# Reading a nanobody interface on a GCN5 family acetyltransferase

How does a small protein hold a surface that is greasy in the middle and charged around the edge? That is the problem posed by this target, a GCN5 family acetyltransferase from Bacillales. Nonpolar side chains need nonpolar company, while charged ones need an opposite charge or water. A binder has to satisfy both within a few loops.

The binder is a nanobody, a single antibody domain that reaches its target mostly through three loops, CDR1, CDR2 and CDR3. Residues are numbered sequentially along each chain shown, not by an antibody scheme.

Target sequence: MIIRHIKPADAQALADLITQVENESEYMLFEPGERQTTAEAQRKRIEAIEKGSTIIIAEKDNQLIGFVMAIGGAARRNKHSAYLVAGILSGHRGQGIGTKLFEELDRWAREHNIHRLELTVVIRNQAGVALYKKAGFQVEGTKKHSLVINGEFVDEYYMGKLL

Starting nanobody: QVQLQESGGGLVQAGGSLRLSCATSTHLSGRYIVAWFRQAPGKEREFVAVLDFATDITDYANSVKNRFTISRDNAKNTVYLQMNSLKPEDTAVYYCAARPWEVLSWSDSGGVNWGQGTQVTVSS

Computed backbone of the complex, before any changes:
């Protein structure tokens, strides 16, 4: 298994991985208009990733199986923080992939003067919450009734990690 | 933090037109995707239109296709929704929203920026 940062040549593979993660997700209910990605658009986006942001991918048997995207703050006052989006294919969960992705993220963040990592997660996504807690994130707040999923209100955590 | 401000709502007779504006607090690069949503009383929020700033590709809900047009003016940091041939069913609060492409879902409440909404009322 290889942990590495994204390259433009990965554009199609990343698009495919995102689509598969989305199709497997019970908690990422997609609305019309949420996915309109071509390989060309994805390559341009990867080429444009600025110094304060990155995408870290896990590769096994020539297949991308997980990712963490770190979106660095745009303003001077928040350039020390990054917002995270992560996904791991369901057939590969429980194999330490998330741990390795977050270890590389921590190393990258320290090298780029990112001192805070943050995310939101649906509380009933127990696997996601457990992964983030194991990676050193702490709950910083609860956002009640922030989403409606299958006709039911759900709550979210705000989670943060200081480096 | 991108802040969004909608304007241009109001009361209009069926068959009429309105143009909504979504002013952004800063220039939005090709990193962003911007959309319009609406919520009628007693209904769930629904997608209306989307514009990908990297590709200029647009998409529309079937209920508004060929009547509504999303566009932008980069010099004014504004996204528009031109609404033609309005129907009473279009009555709703209209919201603009923006997210970086890496934020994969409009349901990501930490990663998506929402405006406060503007009321559109279409009388029969």
């Amino acid at each position: 298994m290889i942990i590495r940062h994204i390259k433009p040549a990965d554009a199609q593979a990343l698009a495919d991985l995102i689509t598969q993660v989305e199709n497997e997700s019970e908690y990422m209910l997609f609305e019309p208009g949420e996915r309109q990605t071509t390989a060309e658009a994805q390559r341009k986006r990867i080429e444009a990733i600025e110094k304060g942001s990155t995408i870290i991918i896990a590769e096994k048997d020539n297949q991308l199986i997980g990712f963490v995207m770190a979106i660095g703050g745009a303003a001077r006052r928040n350039k020390h923080s990054a917002y995270l989006v992560a996904g791991i294919l369901s057939g590969h969960r429980g194999q330490g992939i998330g741990t390795k992705l977050f270890e590389e993220l921590d190393r990258w963040a320290r090298e780029h003067n990112i001192h805070r990592l943050e995310l939101t997660v649906v509380i009933r996504n127990q696997a996601g919450v457990a992964l983030y807690k194991k990676a050193g994130f702490q709950v910083e707040g609860t956002k009640k009734h922030s989403l409606v999923i299958n006709g039911e209100f759900v709550d979210e955590y705000y989670m943060g990690k200081l480096l | 933090q991108v802040q969004l401000q909608e304007s241009g709502g109001g009361l209009v007779q069926a068959g009429g037109s309105l143009r909504l504006s979504c002013a952004t607090s800063t220039h939005l690069s090709g990193r962003y995707i911007v959309a319009w949503f609406r919520q009628a009383p007693g209904k769930e929020r629904e997608f209306v239109a989307v514009l990908d700033f990297a590709t200029d590709i647009t998409d529309y809900a079937n209920s508004v296709k060929n009547r509504f047009t999303i566009s932008r003016d980069n010099a004014k940091n504004t996204v528009y929704l031109q609404m033609n041939s309005l129907k009473p069913e279009d009555t709703a609060v209209y919201y603009c929203a923006a997210r970086p492409w890496e934020v994969l879902s409009w349901s990501d409440s930490g990663g998506v920026n929402w405006g406060q909404g503007t009321q559109v009322t279409v009388s029969s």

The target's nonpolar patch includes I55, F67, M69, I71 and V85 on strands, with L14 and I18 on helices. Around it lie basic K44, R45 and K143 and acidic E34, E50, E118 and E156. In the starting model, the binder's W101 and L104 cover much of the patch, while its R31 and D52 form salt bridges with the target's E50 and R45.

Structures and outcomes here are all computed, not measured: they are plausible predictions from a structural model that no experiment has checked, and whether any design really binds is unknown. Each mutant is compared with the best design so far, which is at first the starting nanobody.

## 1. Positions 102 and 105

Q: In CDR3, what follows from E to R at position 102, which reverses a charge, together with S to D at position 105, which adds one?

A: The pair is expected to reduce affinity greatly, so the starting design stays in place. There, E102 lies against the target's M69 and I71, and S105 makes only light contact with L29 and E34. The model finds no reliable placement for the mutant, so its new contacts can't be read. One inference is that arginine, large and charged, suits the nonpolar M69 and I71 poorly. The share owed to D105 is unknown.

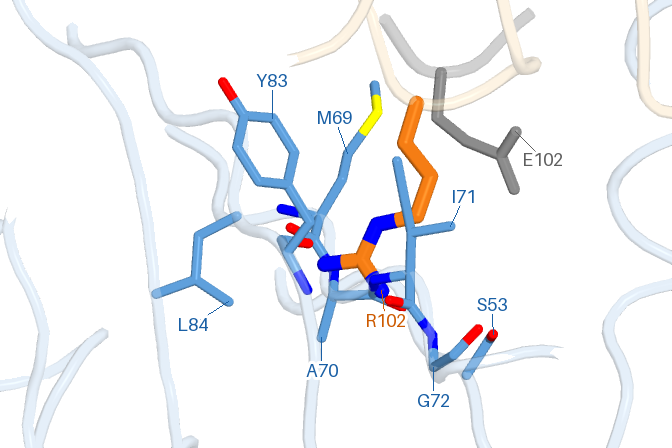
E102R, with the old side chain in gray, the new one in orange and target residues including M69, I71 and Y83 in blue, the variant laid onto the earlier design's pose. Each close-up shows one of several predicted models, with close polar atoms joined by dashes; only those that persist from model to model count as bonds in the text.

## 2. Positions 31 and 107

Q: Now R to L at position 31 in CDR1 removes a positive charge, while S to R at position 107 in CDR3 adds one. Does the trade balance?

A: It is computed to be strongly unfavorable, and neither mutation is kept. R31 had a salt bridge with the target's E50 and a hydrogen bond to S53, whereas S107 only brushed L29, E31, L147 and E156. The mutant's pose is too uncertain to show what replaces them. Leucine can't pair with an acid, which probably hurts, though the two mutations are not separated here.

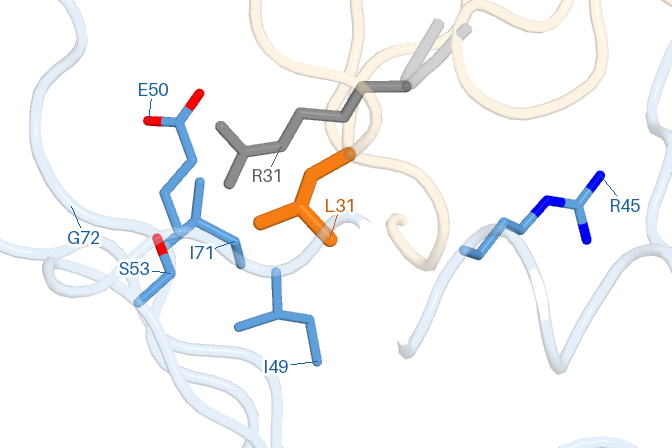
R31L, shown with target residues including E50, S53 and G72.

## 3. Positions 31 and 104

Q: Suppose position 31 goes from R to Y, keeping some polarity but no charge, and position 104 in CDR3 goes from L to R. What then?

A: Predicted affinity falls a long way, and the best design so far is unchanged. L104 was packed among the target's I18, F67 and V85, a wholly nonpolar setting, and R31 was paired with E50. No trustworthy pose emerges for the mutant. Placing a charge among those nonpolar side chains is a likely cost, and losing the charge at position 31 may be another.

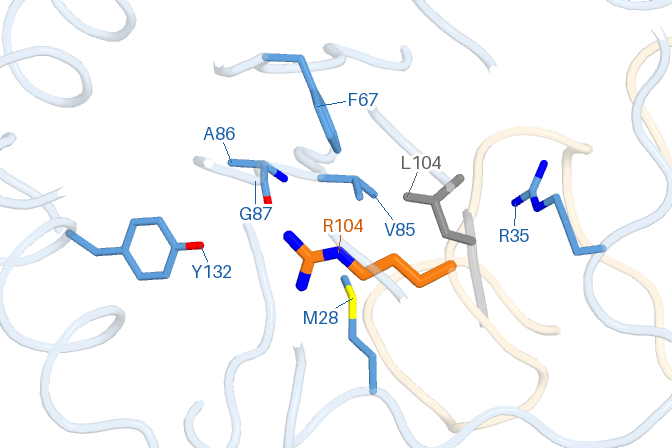
L104R, shown with target residues including F67, V85 and Y132, the variant laid onto the earlier design's pose.

## 4. Positions 105 and 106

Q: Two neighbors in CDR3 change together: S to M at position 105 and W to R at position 106. Can a flexible charged chain stand in for a broad aromatic one?

A: This mutant is expected to bind much more weakly, so both original residues remain. W106 packed on the target's E34 and also hydrogen-bonded to it through the binder's backbone; S105 touched L29 and E34 only lightly. Again the model reaches no dependable pose. The loss of tryptophan's aromatic surface is a reasonable suspect, but M105 changed at the same time.

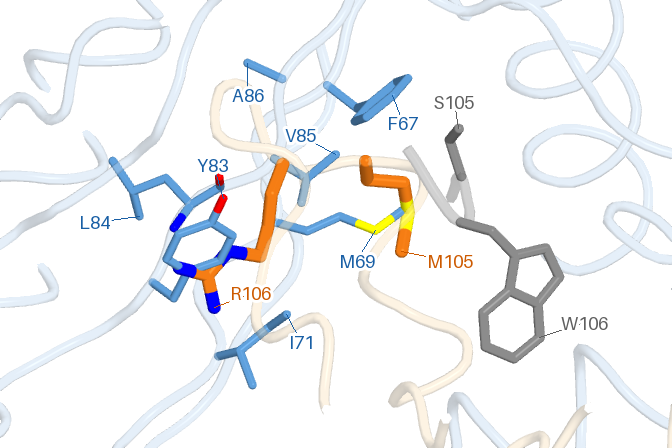
S105M and W106R, shown with target residues including M69, Y83 and V85, the variant laid onto the earlier design's pose.

## 5. Positions 99 and 110

Q: R to K at position 99 keeps a positive charge, and G to N at position 110 adds a small polar side chain. Both are in CDR3. Are these gentle changes?

A: Not by this prediction: affinity is computed to drop steeply, and the mutant is set aside. Yet R99 had only slight contact with the target's G33 and E34, and G110 with Y83 and T120. The mutant has no well-defined pose, and the earlier contacts don't account for so large a loss.

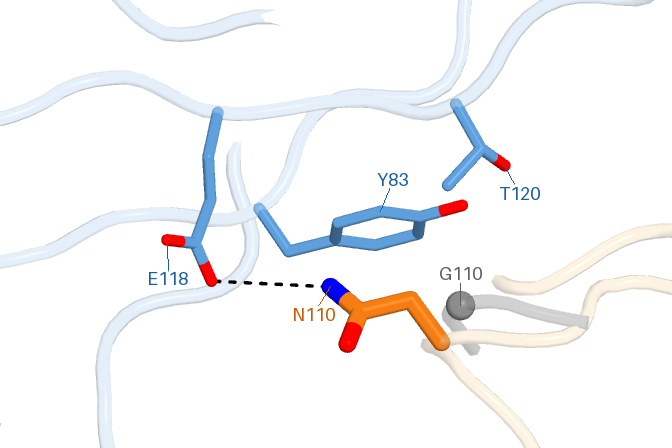
G110N, shown with target residues Y83, E118 and T120.

## 6. Position 31

Q: Here R to K at position 31 stands alone. If positive charge is what matters, shouldn't lysine do?

A: In this design, the mutation is predicted to be highly unfavorable, and R31 stays. Arginine held the salt bridge with the target's E50 and the hydrogen bond to S53. Lysine could in principle still pair with E50, but the modelled placement is not reliable enough to tell. Charge alone therefore doesn't explain the result.

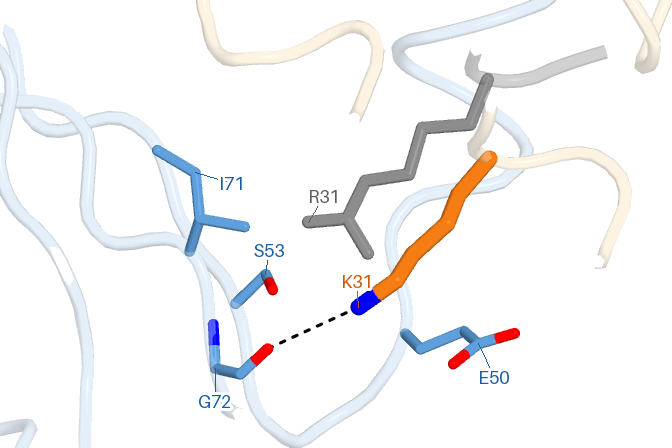
R31K, shown with target residues E50, S53, I71 and G72.

## 7. Positions 102 and 107

Q: In CDR3, E to M at position 102 exchanges an acid for a nonpolar chain, and S to R at position 107 adds a positive charge. What does the pair do?

A: It is expected to enhance affinity greatly, and both mutations are carried forward in a new best design so far. M102 keeps E102's contacts with the target's M69 and I71 and adds I55, while R107 now packs on L29. Elsewhere, R31 gains a hydrogen bond to the backbone of G72, W101 reaches I49, and L104 reaches M69. Methionine's nonpolar chain matches its neighbors, a likely part of the gain, but R107 arrived with it and the credit can't be divided.

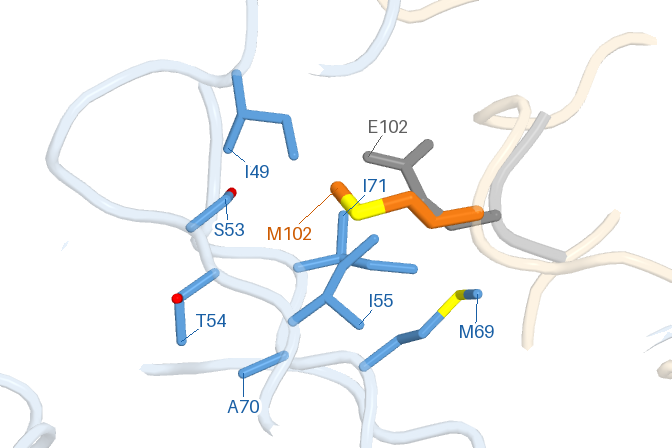
E102M, shown with target residues including I55, M69 and I71.

## 8. Position 105

Q: S to T at position 105 adds one methyl group and keeps the hydroxyl. Is that enough to matter?

A: Predicted affinity is about level, so S105 is retained. In the best design so far, S105 hydrogen-bonds to the backbone of the target's L29. T105 keeps that bond and also packs on F30. The essential polar contact survives, which fits a neutral result; the extra touch brings no visible benefit.

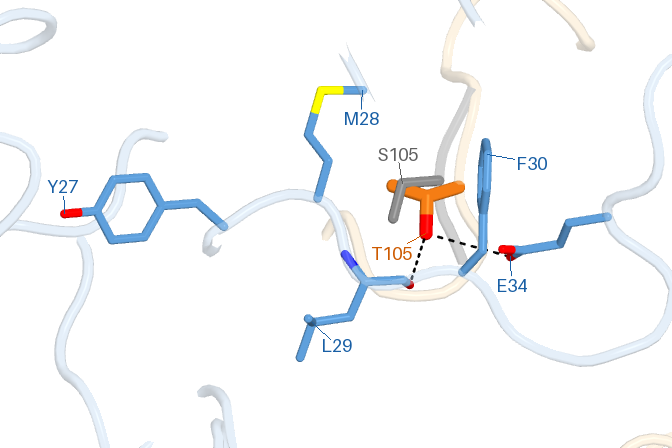
S105T, shown with target residues including L29, F30 and E34.

## 9. Positions 57 and 111

Q: I to L at position 57 in CDR2 merely reshapes a nonpolar chain. G to K at position 111 in CDR3 introduces a charge. Does the new charge find a use?

A: The combined effect is computed to be roughly neutral, and the mutant does not replace the best design so far. K111 does find a partner, forming a salt bridge with the target's E118 and packing on Y83, where G111 made only slight contact. L57 still grazes A41 and now Q36. Perhaps the cost of drawing lysine away from water offsets its new contacts.

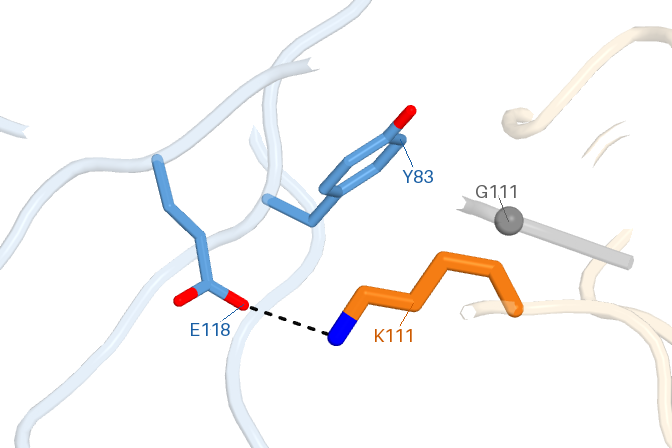
G111K, shown with target residues Y83 and E118.

## 10. Position 104

Q: L to F at position 104 keeps the side chain nonpolar but makes it larger and aromatic. Is greasy enough?

A: Apparently not: the mutation is expected to reduce affinity, and L104 stays. F104 still packs on the target's I18, F67 and V85, but gives up M69 while gaining E22 and M28. Nearby, V103 now packs on Y83. More contacts do not mean a better fit here; the bulkier ring may simply suit this pocket less well than leucine.

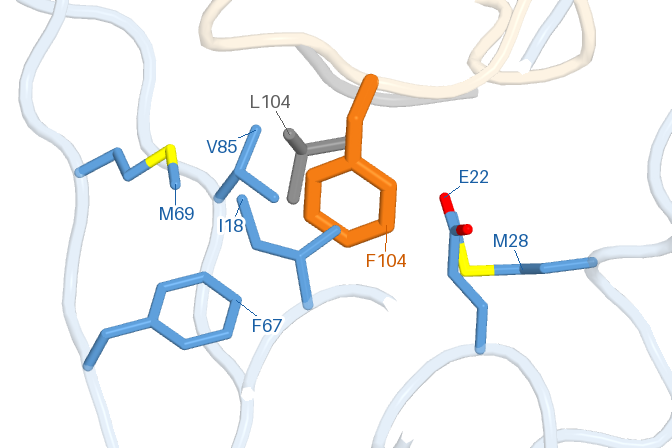
L104F, shown with target residues including I18, E22, M69 and V85.

## 11. Positions 59 and 106

Q: D to H at position 59 in CDR2 removes an acid, and W to H at position 106 in CDR3 swaps a large aromatic ring for a smaller, more polar one. Does any ring serve at 106?

A: Predicted affinity collapses, and both mutations are dropped. D59 was only lightly in touch with the target's G33, while W106 packed on E31. The mutant's placement is unresolved. Histidine offers less surface than tryptophan, a plausible reason for some of the loss, though H59 may contribute.

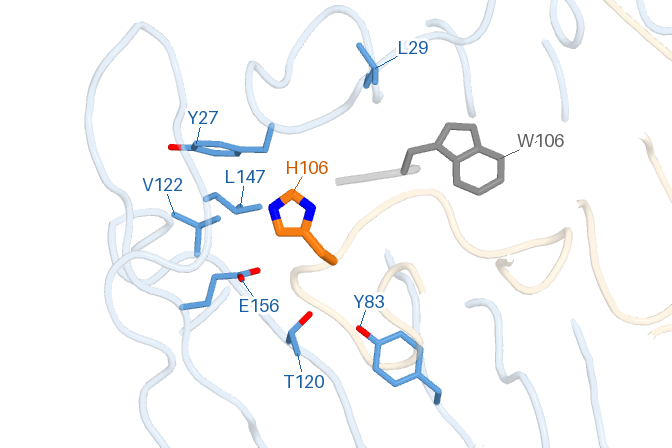
W106H, shown with target residues including L29, Y83 and E156, the variant laid onto the earlier design's pose.

## 12. Position 111

Q: Back to position 111, now with G to R and nothing else changed. Does a bulkier positive chain do more?

A: No real change in affinity is predicted, and G111 is kept. R111 packs on the target's Y83, which G111 barely reached. The binder's I57 also packs on A41, and W106 gains a hydrogen bond to E34. As with lysine, the price of taking a charged chain partly out of water could cancel what the contacts give.

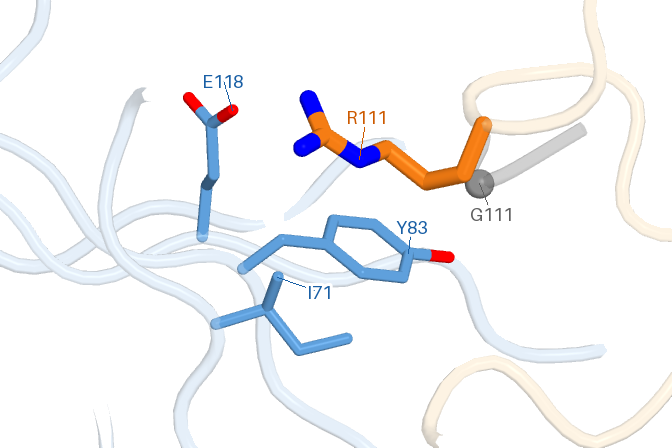
G111R, shown with target residues I71, Y83 and E118.

## 13. Positions 52 and 108

Q: What if two acids lose their side chains at once, through D to G at position 52 in CDR2 and D to G at position 108 in CDR3?

A: The double mutant is computed to be severely unfavorable, and both aspartates remain. D52 formed a salt bridge with the target's R45; D108 packed on Y83 and hydrogen-bonded to Y83 and T120. Glycine has no side chain to do either job, which probably explains much of the fall. The model offers no confident pose, and the two losses can't be weighed separately.

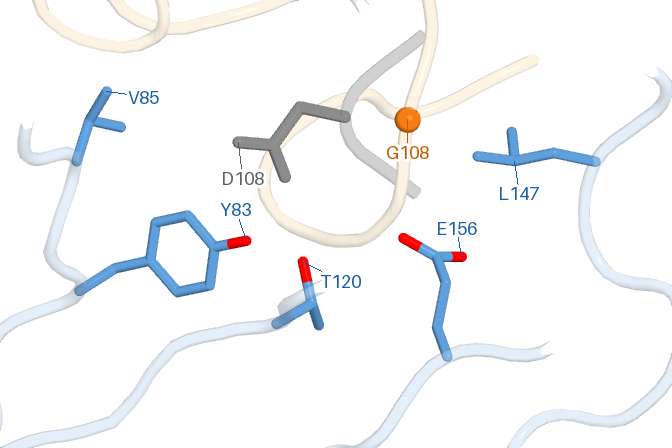
D108G, shown with target residues including Y83, T120 and E156, the variant laid onto the earlier design's pose.

## 14. Position 31

Q: R to K at position 31 returns, alone again, but now beside M102 and R107. Should the answer be the same as before?

A: This time the mutation is expected to enhance affinity, and K31 joins the best design so far. It keeps the salt bridge with the target's E50 and packs on it, though R31's hydrogen bond to the backbone of G72 is gone. Elsewhere, T26 packs on A74, W101 hydrogen-bonds to the backbone of R45, and M102 reaches I49. Retained charge explains why lysine can work, but not why it does better here and failed earlier; the surrounding residues evidently matter.

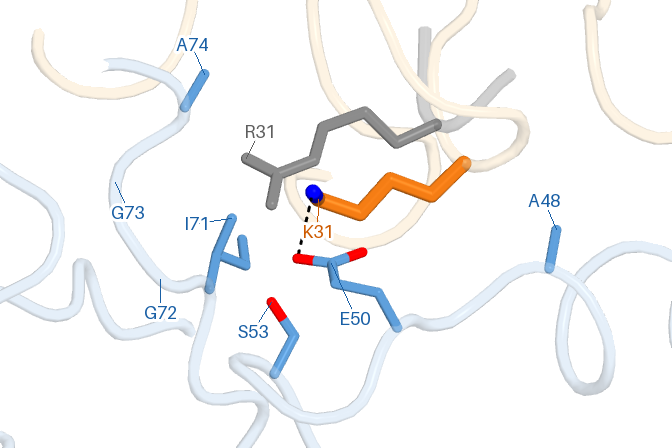
R31K, shown with target residues including E50, S53, G72 and A74.

## 15. Positions 104 and 109

Q: L to I at position 104 keeps size and polarity but moves a branch, and S to Y at position 109 trades a small polar residue for a large aromatic one. Both are in CDR3. Can the interface absorb them?

A: The pair is predicted to cut affinity severely, so neither is adopted. I104 still packs on the target's I18, M69 and V85, but exchanges F67 for M28. Y109 packs on K143, while S109's hydrogen bond to E156 disappears. K31 gains a hydrogen bond to the backbone of G72. Losing the polar partner of E156 may matter, but the shares of the two mutations remain unknown.

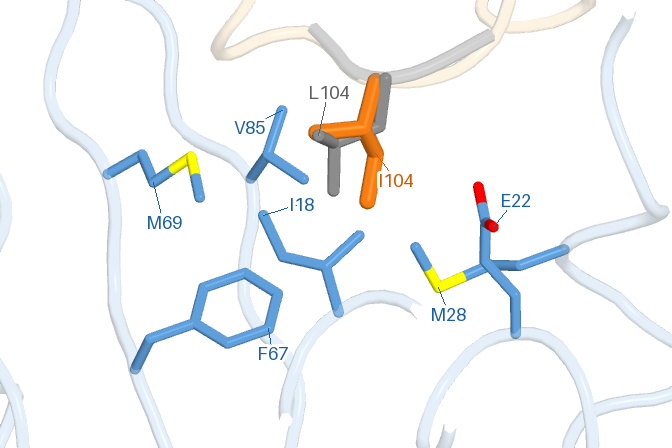
L104I, shown with target residues including I18, M28, F67 and V85.

## The overall best design

The overall best is the mutant from trial 14, which differs from the start by K31, M102 and R107. Its predicted affinity is far above the starting design's, and its modelled interface is confident.

Final nanobody: QVQLQESGGGLVQAGGSLRLSCATSTHLSGKYIVAWFRQAPGKEREFVAVLDFATDITDYANSVKNRFTISRDNAKNTVYLQMNSLKPEDTAVYYCAARPWMVLSWRDSGGVNWGQGTQVTVSS

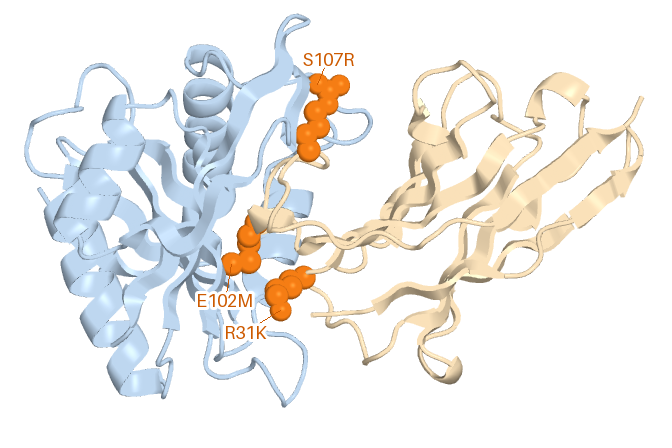
The whole final complex, with the target in pale blue, the binder in pale orange and the side chains that differ from the start as orange spheres.

## What this target wants from a binder

The predictions favor a nonpolar center. W101, never mutated here, spans the target's L14, I46, I49 and I55, among others. M102 covers I49, I55, M69 and I71, and arrived in a favorable pair. Position 104 favors leucine: phenylalanine alone is predicted to be worse, while arginine and isoleucine appeared only in unfavorable pairs.

Around that center, charges need partners. Position 31 favors a positive charge facing E50, with lysine preferred only in the later design. D52 pairs with R45, and D108 bonds to Y83; removing both together is strongly disfavored. R107 forms a salt bridge with E31 in the final model, but it was never tested alone. R99 pairs with E34 there, and its one replacement, lysine, came with another mutation.

W106 seems to favor its broad aromatic surface, since arginine and histidine both fared badly, each in company. S109 offers a small polar contact to E156, though its only test was also shared. Position 105 tolerates threonine, and 111 accepts lysine or arginine without predicted gain.

What should a designer avoid? The predictions speak against charge buried at 104, and more tentatively against arginine at 102 and lost charge at 31. They also warn against counting contacts as proof of improvement, and against assuming that a mutation judged in one design will behave the same way in another.